# Fitting a minibinder to a flavodoxin-like domain

How can a small protein grip a surface that is both oily and charged? The target, a flavodoxin-like domain-containing protein from the bacterial candidate phyla, presents a helix with aromatic rings and methionines beside lysine and arginine. Nearby loops add more rings and backbone groups able to hydrogen-bond. A binder must cover the nonpolar surface without leaving polar groups buried and unpaired.

Every structure here is computed, and every change in binding is a prediction rather than a measurement.

Target sequence: MKKPLIVYYSLEGFTRYVAKNIAKKIGADLLEIHPKKEIKAGFMKYLRGGKQVMMKETPELEPYQIDLTNHDIIYIGTPVWAFTFTPAIRSFLKHTHLKSKKIVLFCTHEGGPKKTLDNLEEILLGNTILFKKDFNRRLLEKNEKKLDEEINTILP

Starting binder, a helical protein of 74 residues: ESEEERKKNEQFKKDLEEFREEAVEELKALPLKKAIKILDLFVAYQKERAGDNKERIAALDEFYRKMLEALRKQ

Computed backbone of the complex, before any changes:
């Protein structure tokens, strides 16, 4: 049986935390994607981040290795930025051209999923979306039992 | 605690004031409507992070007003 793959971006760590907990439960491989140039600290981080989302930018990513023939199910995870998914995930999806895969989508947030999962599904036409799930950081960051219960709803 | 919070709020205000010129430079090349939308997103997010901190909310409102003024003169 092929191992699931979890591809995700995380700036502040909560998405990474969720991804690692999913991987532990399902024996998945983890692929964290990294922009070559992260957004600067301070206020410019948030201004430029919002600009990148609004302008649908696709930042360059640090090199990574991926062999899709080794994975039947792919989890894609992103924090919610400016009401949708992050530019790093846009870059990954642009360059990887996922087709005919079983996909689970998840996002992390403090104020709701907004259009994140719907927008991800929209650009992944040609794949089978098994589950869409949001994770509320305010409820889950310090409640491992509840996080575990919510992860159980998106197991293959 | 109160003195420490006051110092943090003054630093927040100072950082935001110093940031304004950088923010204008970042947004000035965009169409005005897009620049304003991005500014709206920034301020809304900062207000969410500020929560009930009235001093920071007021600073963000002043920042927004001055940014609109600067961007409209472009």

Swaps always refer to the binder. Each trial modifies the working design, the best so far, and is compared with it.

## Binder position 48 and the target's loops

Trial 1. Does E5S/L30W/Q46M/E48Y hold the target more firmly than the starting binder does?

Result: Yes, more firmly, by prediction, and it becomes the working design. In binder helix 2, E48 only grazes target G111, whereas tyrosine lies against F83, G111 and K114 and hydrogen-bonds to the G112 backbone. The binder's W30, in a loop, adds target M55, and its M46 adds target Y46. Position 5 makes no lasting contact. Broader nonpolar coverage may explain the gain, though no swap is isolated.

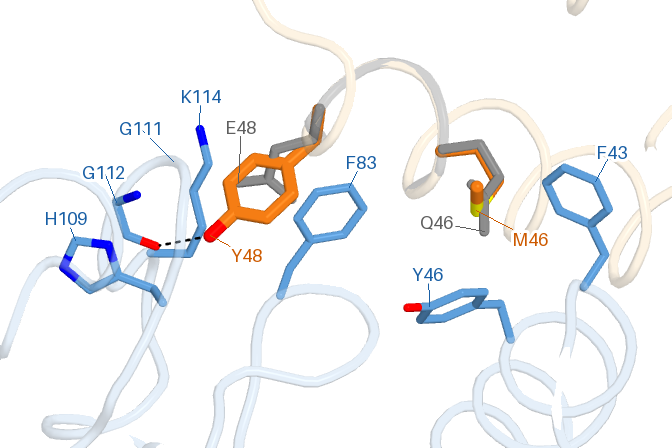
E48Y and Q46M near target F43, Y46, F83 and K114, with the old binder laid onto the new pose, old side chains gray, new ones orange and target residues blue. Only one of the repeated predictions is pictured each time, with dashes for its possible hydrogen bonds; a bond that most other predictions lack is treated as absent in the text.

Trial 2. Does E26Y/K34W/K37V/Y48E outperform the working design at binding?

Result: No, it is predicted to underperform badly. Binder position 26 loses its salt bridge to target R48. Glutamate at 48 pairs with target K114 but leaves F83, while the binder's W34 and V37 settle on target M54. The new contacts apparently cannot repay the losses.

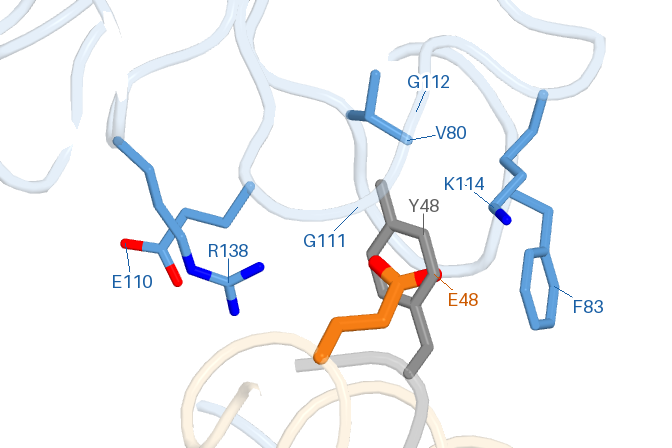
Y48E near target F83, G111, K114 and R138.

Trial 3. How does F42K/Y48S change binding?

Result: It sharply erodes predicted binding. No reliable pose emerges, so the new contacts are unknown. Binder F42 normally rests on target F43, Y46 and L47, probably a poor setting for a charged lysine, and serine has little of tyrosine's reach.

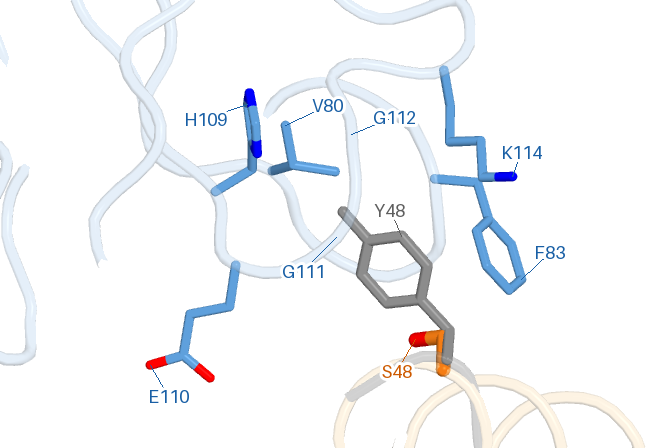
Y48S laid onto the earlier pose, near target F83, G111 and K114.

## The binder's first helix and position 49

Trial 4. Does F19L/R49M make a better or a worse binder?

Result: A much worse one, as modelled. In binder helix 1, the smaller L19 keeps target F43 and M44 but loses L47. Methionine at 49 cannot reproduce arginine's hydrogen bond to target Y46 or its salt bridge to E110. Either swap could be responsible.

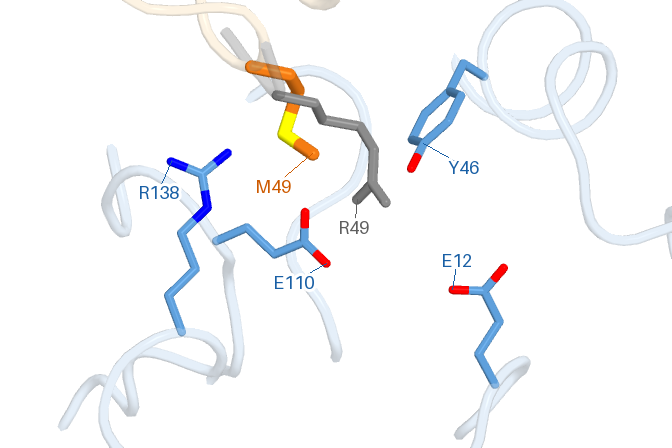
R49M near target Y46, E110 and R138.

Trial 5. In which direction does L16E/F19Y/F42I/R49L shift affinity?

Result: Predicted affinity drops steeply, and the complex cannot be modelled with confidence. Binder L16, F19 and F42 all normally touch target F43, so added charge and altered shapes may disrupt that cluster. Leucine at 49 also lacks a hydrogen-bonding side chain.

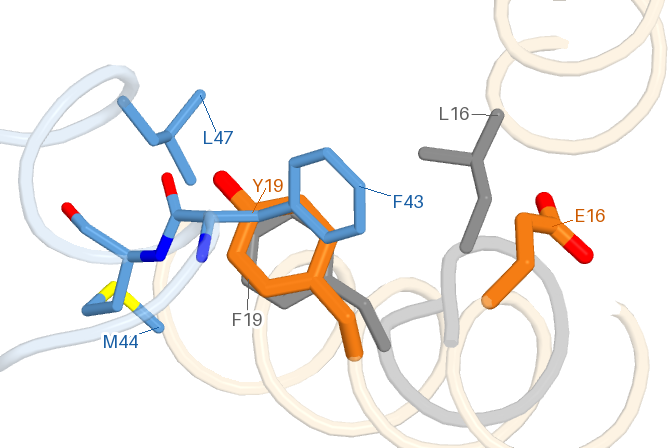
F19Y and L16E laid onto the earlier pose, near target F43, M44 and L47.

Trial 6. Is the target bound more firmly after K7R/R49N?

Result: Yes, it is expected to be, and both swaps carry forward. Binder N49 gives up the salt bridge to target E110 but keeps the hydrogen bond to Y46, which suggests that bond matters more than the charge. Position 7 stays off the target. Elsewhere, binder E22 pairs with target K40 and binder L41 reaches target M54.

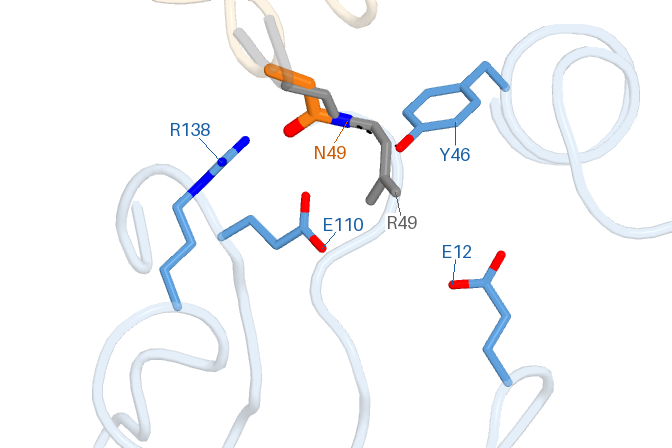
R49N near target Y46, E110 and R138.

## The middle of the binder's second helix

Trial 7. Does K8I/Y45Q outperform the working design?

Result: Yes, it outperforms in the prediction and becomes the working design. Binder Y45 hydrogen-bonds to the backbone of target V80 and A82. Glutamine instead bonds to the backbone of Y46 and A82, and trades contact with W81 for F83. Its amide can both donate and accept hydrogen bonds, which plausibly suits this gap between helix and loop. Position 8 has no stable contact.

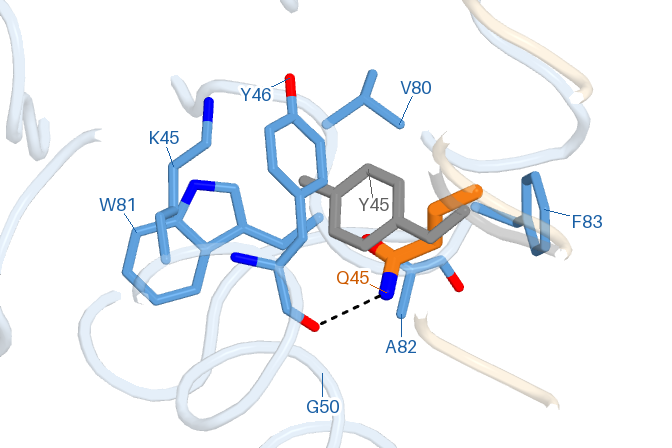
Y45Q near target Y46, V80, W81, A82 and F83.

Trial 8. What does K37L/L41F do to binding?

Result: It greatly weakens computed binding. Binder position 37 loses only a faint touch on target M54, and F41 meets the same target residues as leucine: G50, M54, A82 and F83. The contacts do not explain the drop, though the ring may be too bulky.

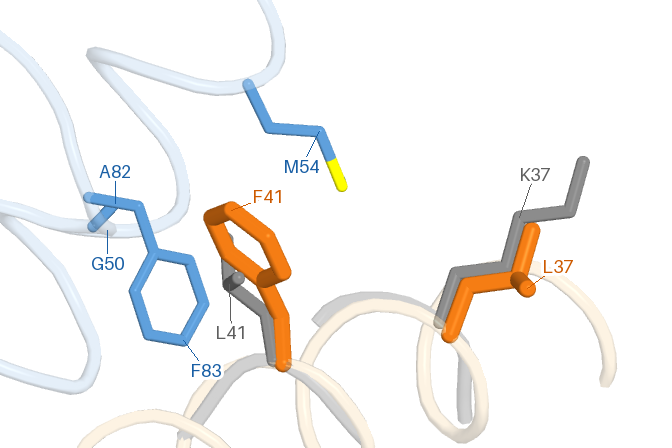
L41F and K37L near target G50, M54, A82 and F83.

Trial 9. Is the F19W/Q45M variant a better or a worse binder?

Result: A far worse one by prediction, with no trustworthy pose. Methionine cannot make binder Q45's hydrogen bonds, and tryptophan may crowd target F43, M44 and L47.

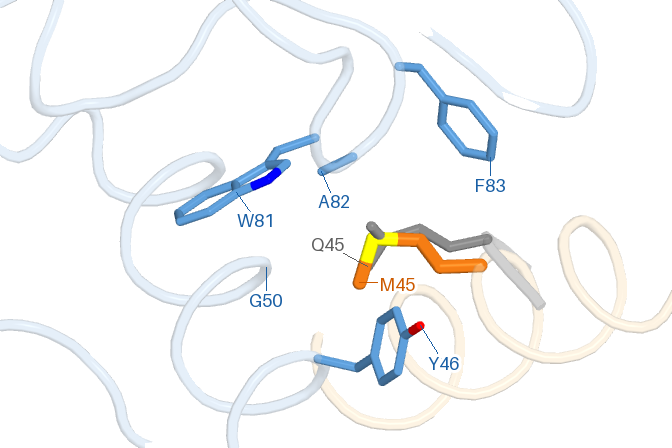
Q45M near target Y46, A82 and F83.

Trial 10. Which way does L16E/E22Q/I38M/F42T move affinity?

Result: Far downward, as computed. Binder T42 loses target F43, while binder E16 puts a charge against that ring. Position 22 loses its salt bridge to target K40. Binder M38 gains target G50 and M54, apparently too little to compensate.

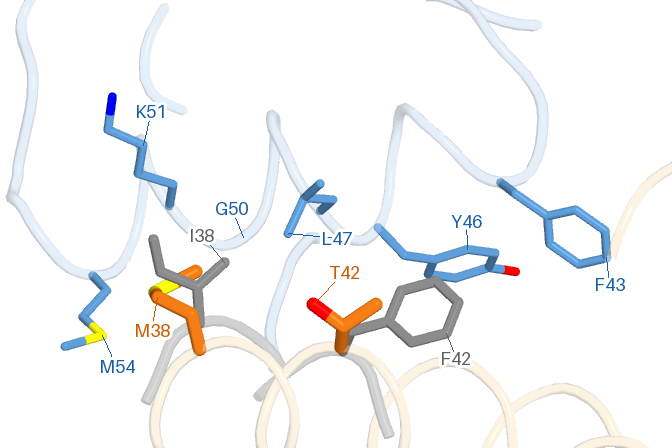
I38M and F42T near target F43, Y46, L47 and M54.

Trial 11. Does I38V/Y48D tighten the hold on the target?

Result: No, the predicted hold is about as firm, so the working design stays. Binder D48 leaves target G111 and G112 but keeps F83 and forms a salt bridge with K114. Binder V38 keeps target K51 and adds M54. A ring at 48 therefore seems dispensable.

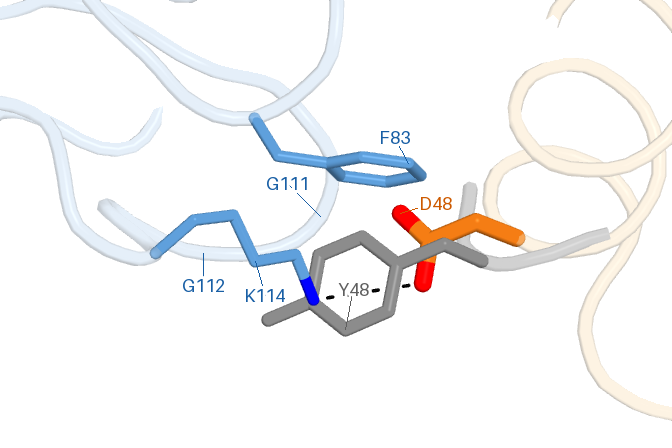
Y48D near target F83, G111, G112 and K114.

Trial 12. Does F42L/Q45N beat the working design?

Result: No, it is expected to fall far short. Binder L42 loses target F43. Binder N45, one carbon shorter than glutamine, loses both backbone hydrogen bonds and touches only target Y46. Reach seems to matter even when the chemistry is similar.

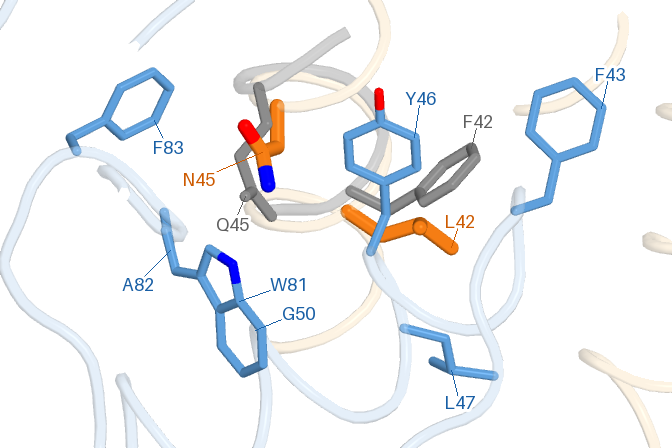
Q45N and F42L near target F43, Y46, A82 and F83.

Trial 13. How does Q45M/M46Q affect binding?

Result: It erodes modelled binding severely. Binder M45 touches the same target residues as glutamine but makes neither hydrogen bond, and binder Q46 loses target Y46. The placement of the polar and nonpolar side chains appears to matter, since this pair simply exchanges them.

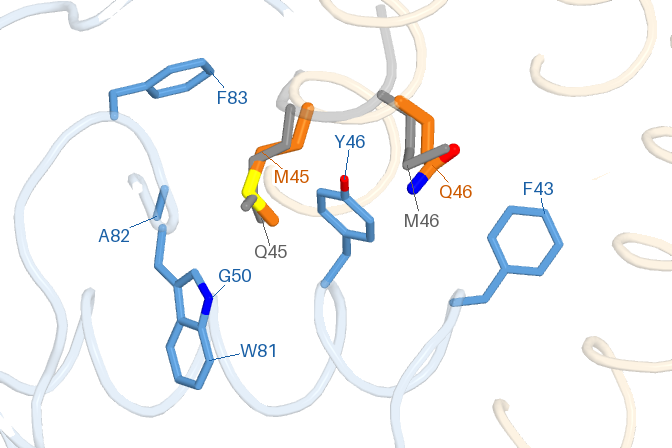
Q45M and M46Q near target F43, Y46, A82 and F83.

Trial 14. Does I38W/Q45M turn this into a better or a worse binder?

Result: A much worse binder is predicted. Binder W38 leaves target K51 for Y46, L47 and M54, and hydrogen-bonds to the Y46 backbone. Meanwhile binder M45 touches only target Y46, and binder L41 loses target G50 and M54. The large ring may displace its neighbors, but methionine at 45 is again a suspect.

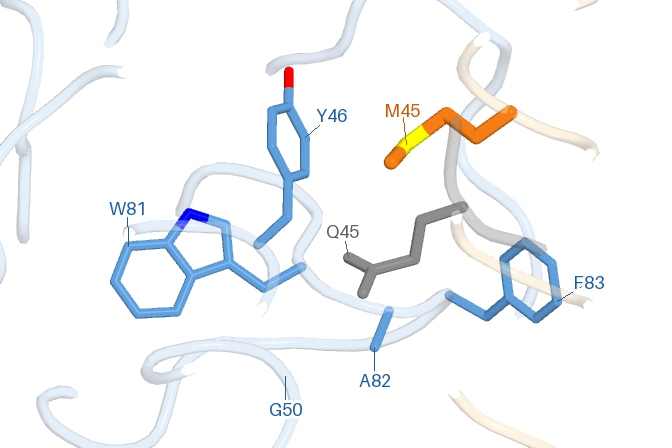
Q45M near target Y46, A82 and F83.

## The charged rim and the nonpolar center

Trial 15. In which direction does E22S/Y48D/M67E shift affinity?

Result: Predicted affinity rises, and this becomes the working design. Binder D48 again touches target F83 and pairs with K114. Binder S22 gives up the salt bridge to target K40, and position 67, in helix 3, stays clear of the target. Y48D brings no gain alongside I38V in trial 11, so the accompanying swaps probably matter, though the contacts do not show how.

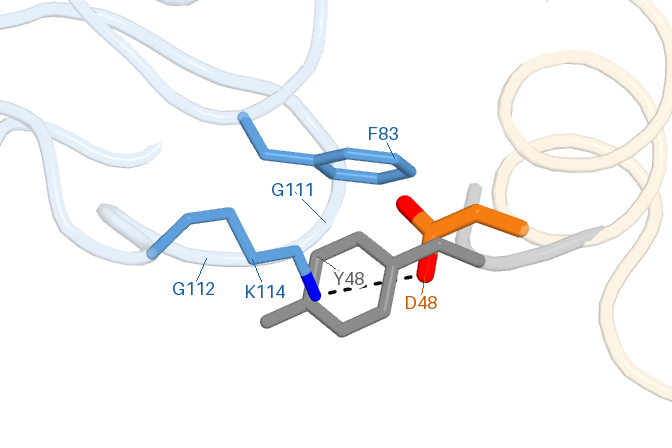
Y48D near target F83, G111, G112 and K114.

Trial 16. Does L27E/I38E/F42W/Q45F give a firmer grip on the target?

Result: No, the predicted grip is far looser, and no dependable pose is found. Glutamates replace nonpolar side chains that touch target L47, K51 and M54. Larger rings at binder positions 42 and 45 may add crowding, and phenylalanine cannot supply glutamine's hydrogen bonds.

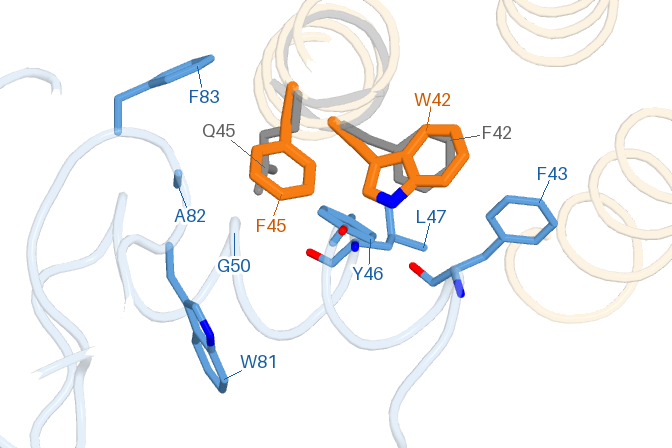
Q45F and F42W laid onto the earlier pose, near target F43, Y46, A82 and F83.

Trial 17. Does D15E/E26Y/L41A outperform the working design?

Result: No, it underperforms by a wide predicted margin. Binder Y26 again forfeits the salt bridge to target R48, and binder E15 only brushes target F43. Binder A41 loses target G50, A82 and F83, while binder Q45 loses its bond to the target Y46 backbone. Leucine at 41 may help seat that glutamine.

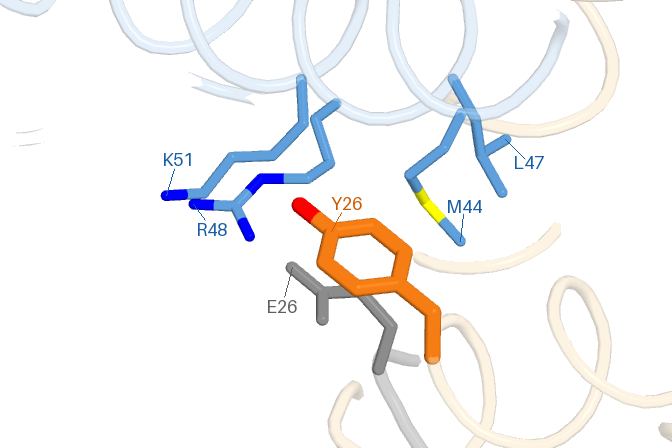
E26Y near target M44, L47, R48 and K51.

## What this target wants

The best design comes from trial 15 and is predicted to bind far better than the start, with a confidently modelled interface. It carries E5S/K7R/K8I/E22S/L30W/Y45Q/Q46M/E48D/R49N/M67E.

Final binder: ESEESRRINEQFKKDLEEFRESAVEELKAWPLKKAIKILDLFVAQMKDNAGDNKERIAALDEFYRKELEALRKQ

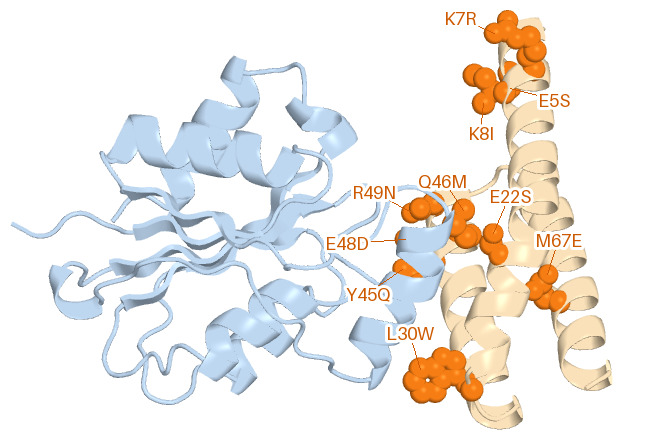
The final complex, with the target pale blue, the binder pale orange and side chains that differ from the start as orange spheres.

Because swaps always come in groups, the preferences at single positions are inferences. The predictions favor a close-fitting nonpolar center, with binder F12, L16, F19, L27, F42 and M46 covering target F43, M44, Y46 and L47. Alongside it, binder W30 and a branched side chain such as I38 cover target K51, M54 and M55, and a medium-sized L41 sits against target G50, A82 and F83.

They also favor well-placed polar groups. Binder Q45 bonds to the backbone of target Y46 and A82, binder N49 bonds to target Y46, and binder E26 pairs with target R48. Binder position 48 accepts tyrosine or aspartate, both of which touch target F83.

The predictions argue against adding charge to the nonpolar center, replacing binder F19 or F42, resizing L41, removing the acid at 26, shortening Q45, or putting side chains that cannot hydrogen-bond at 45 or 49.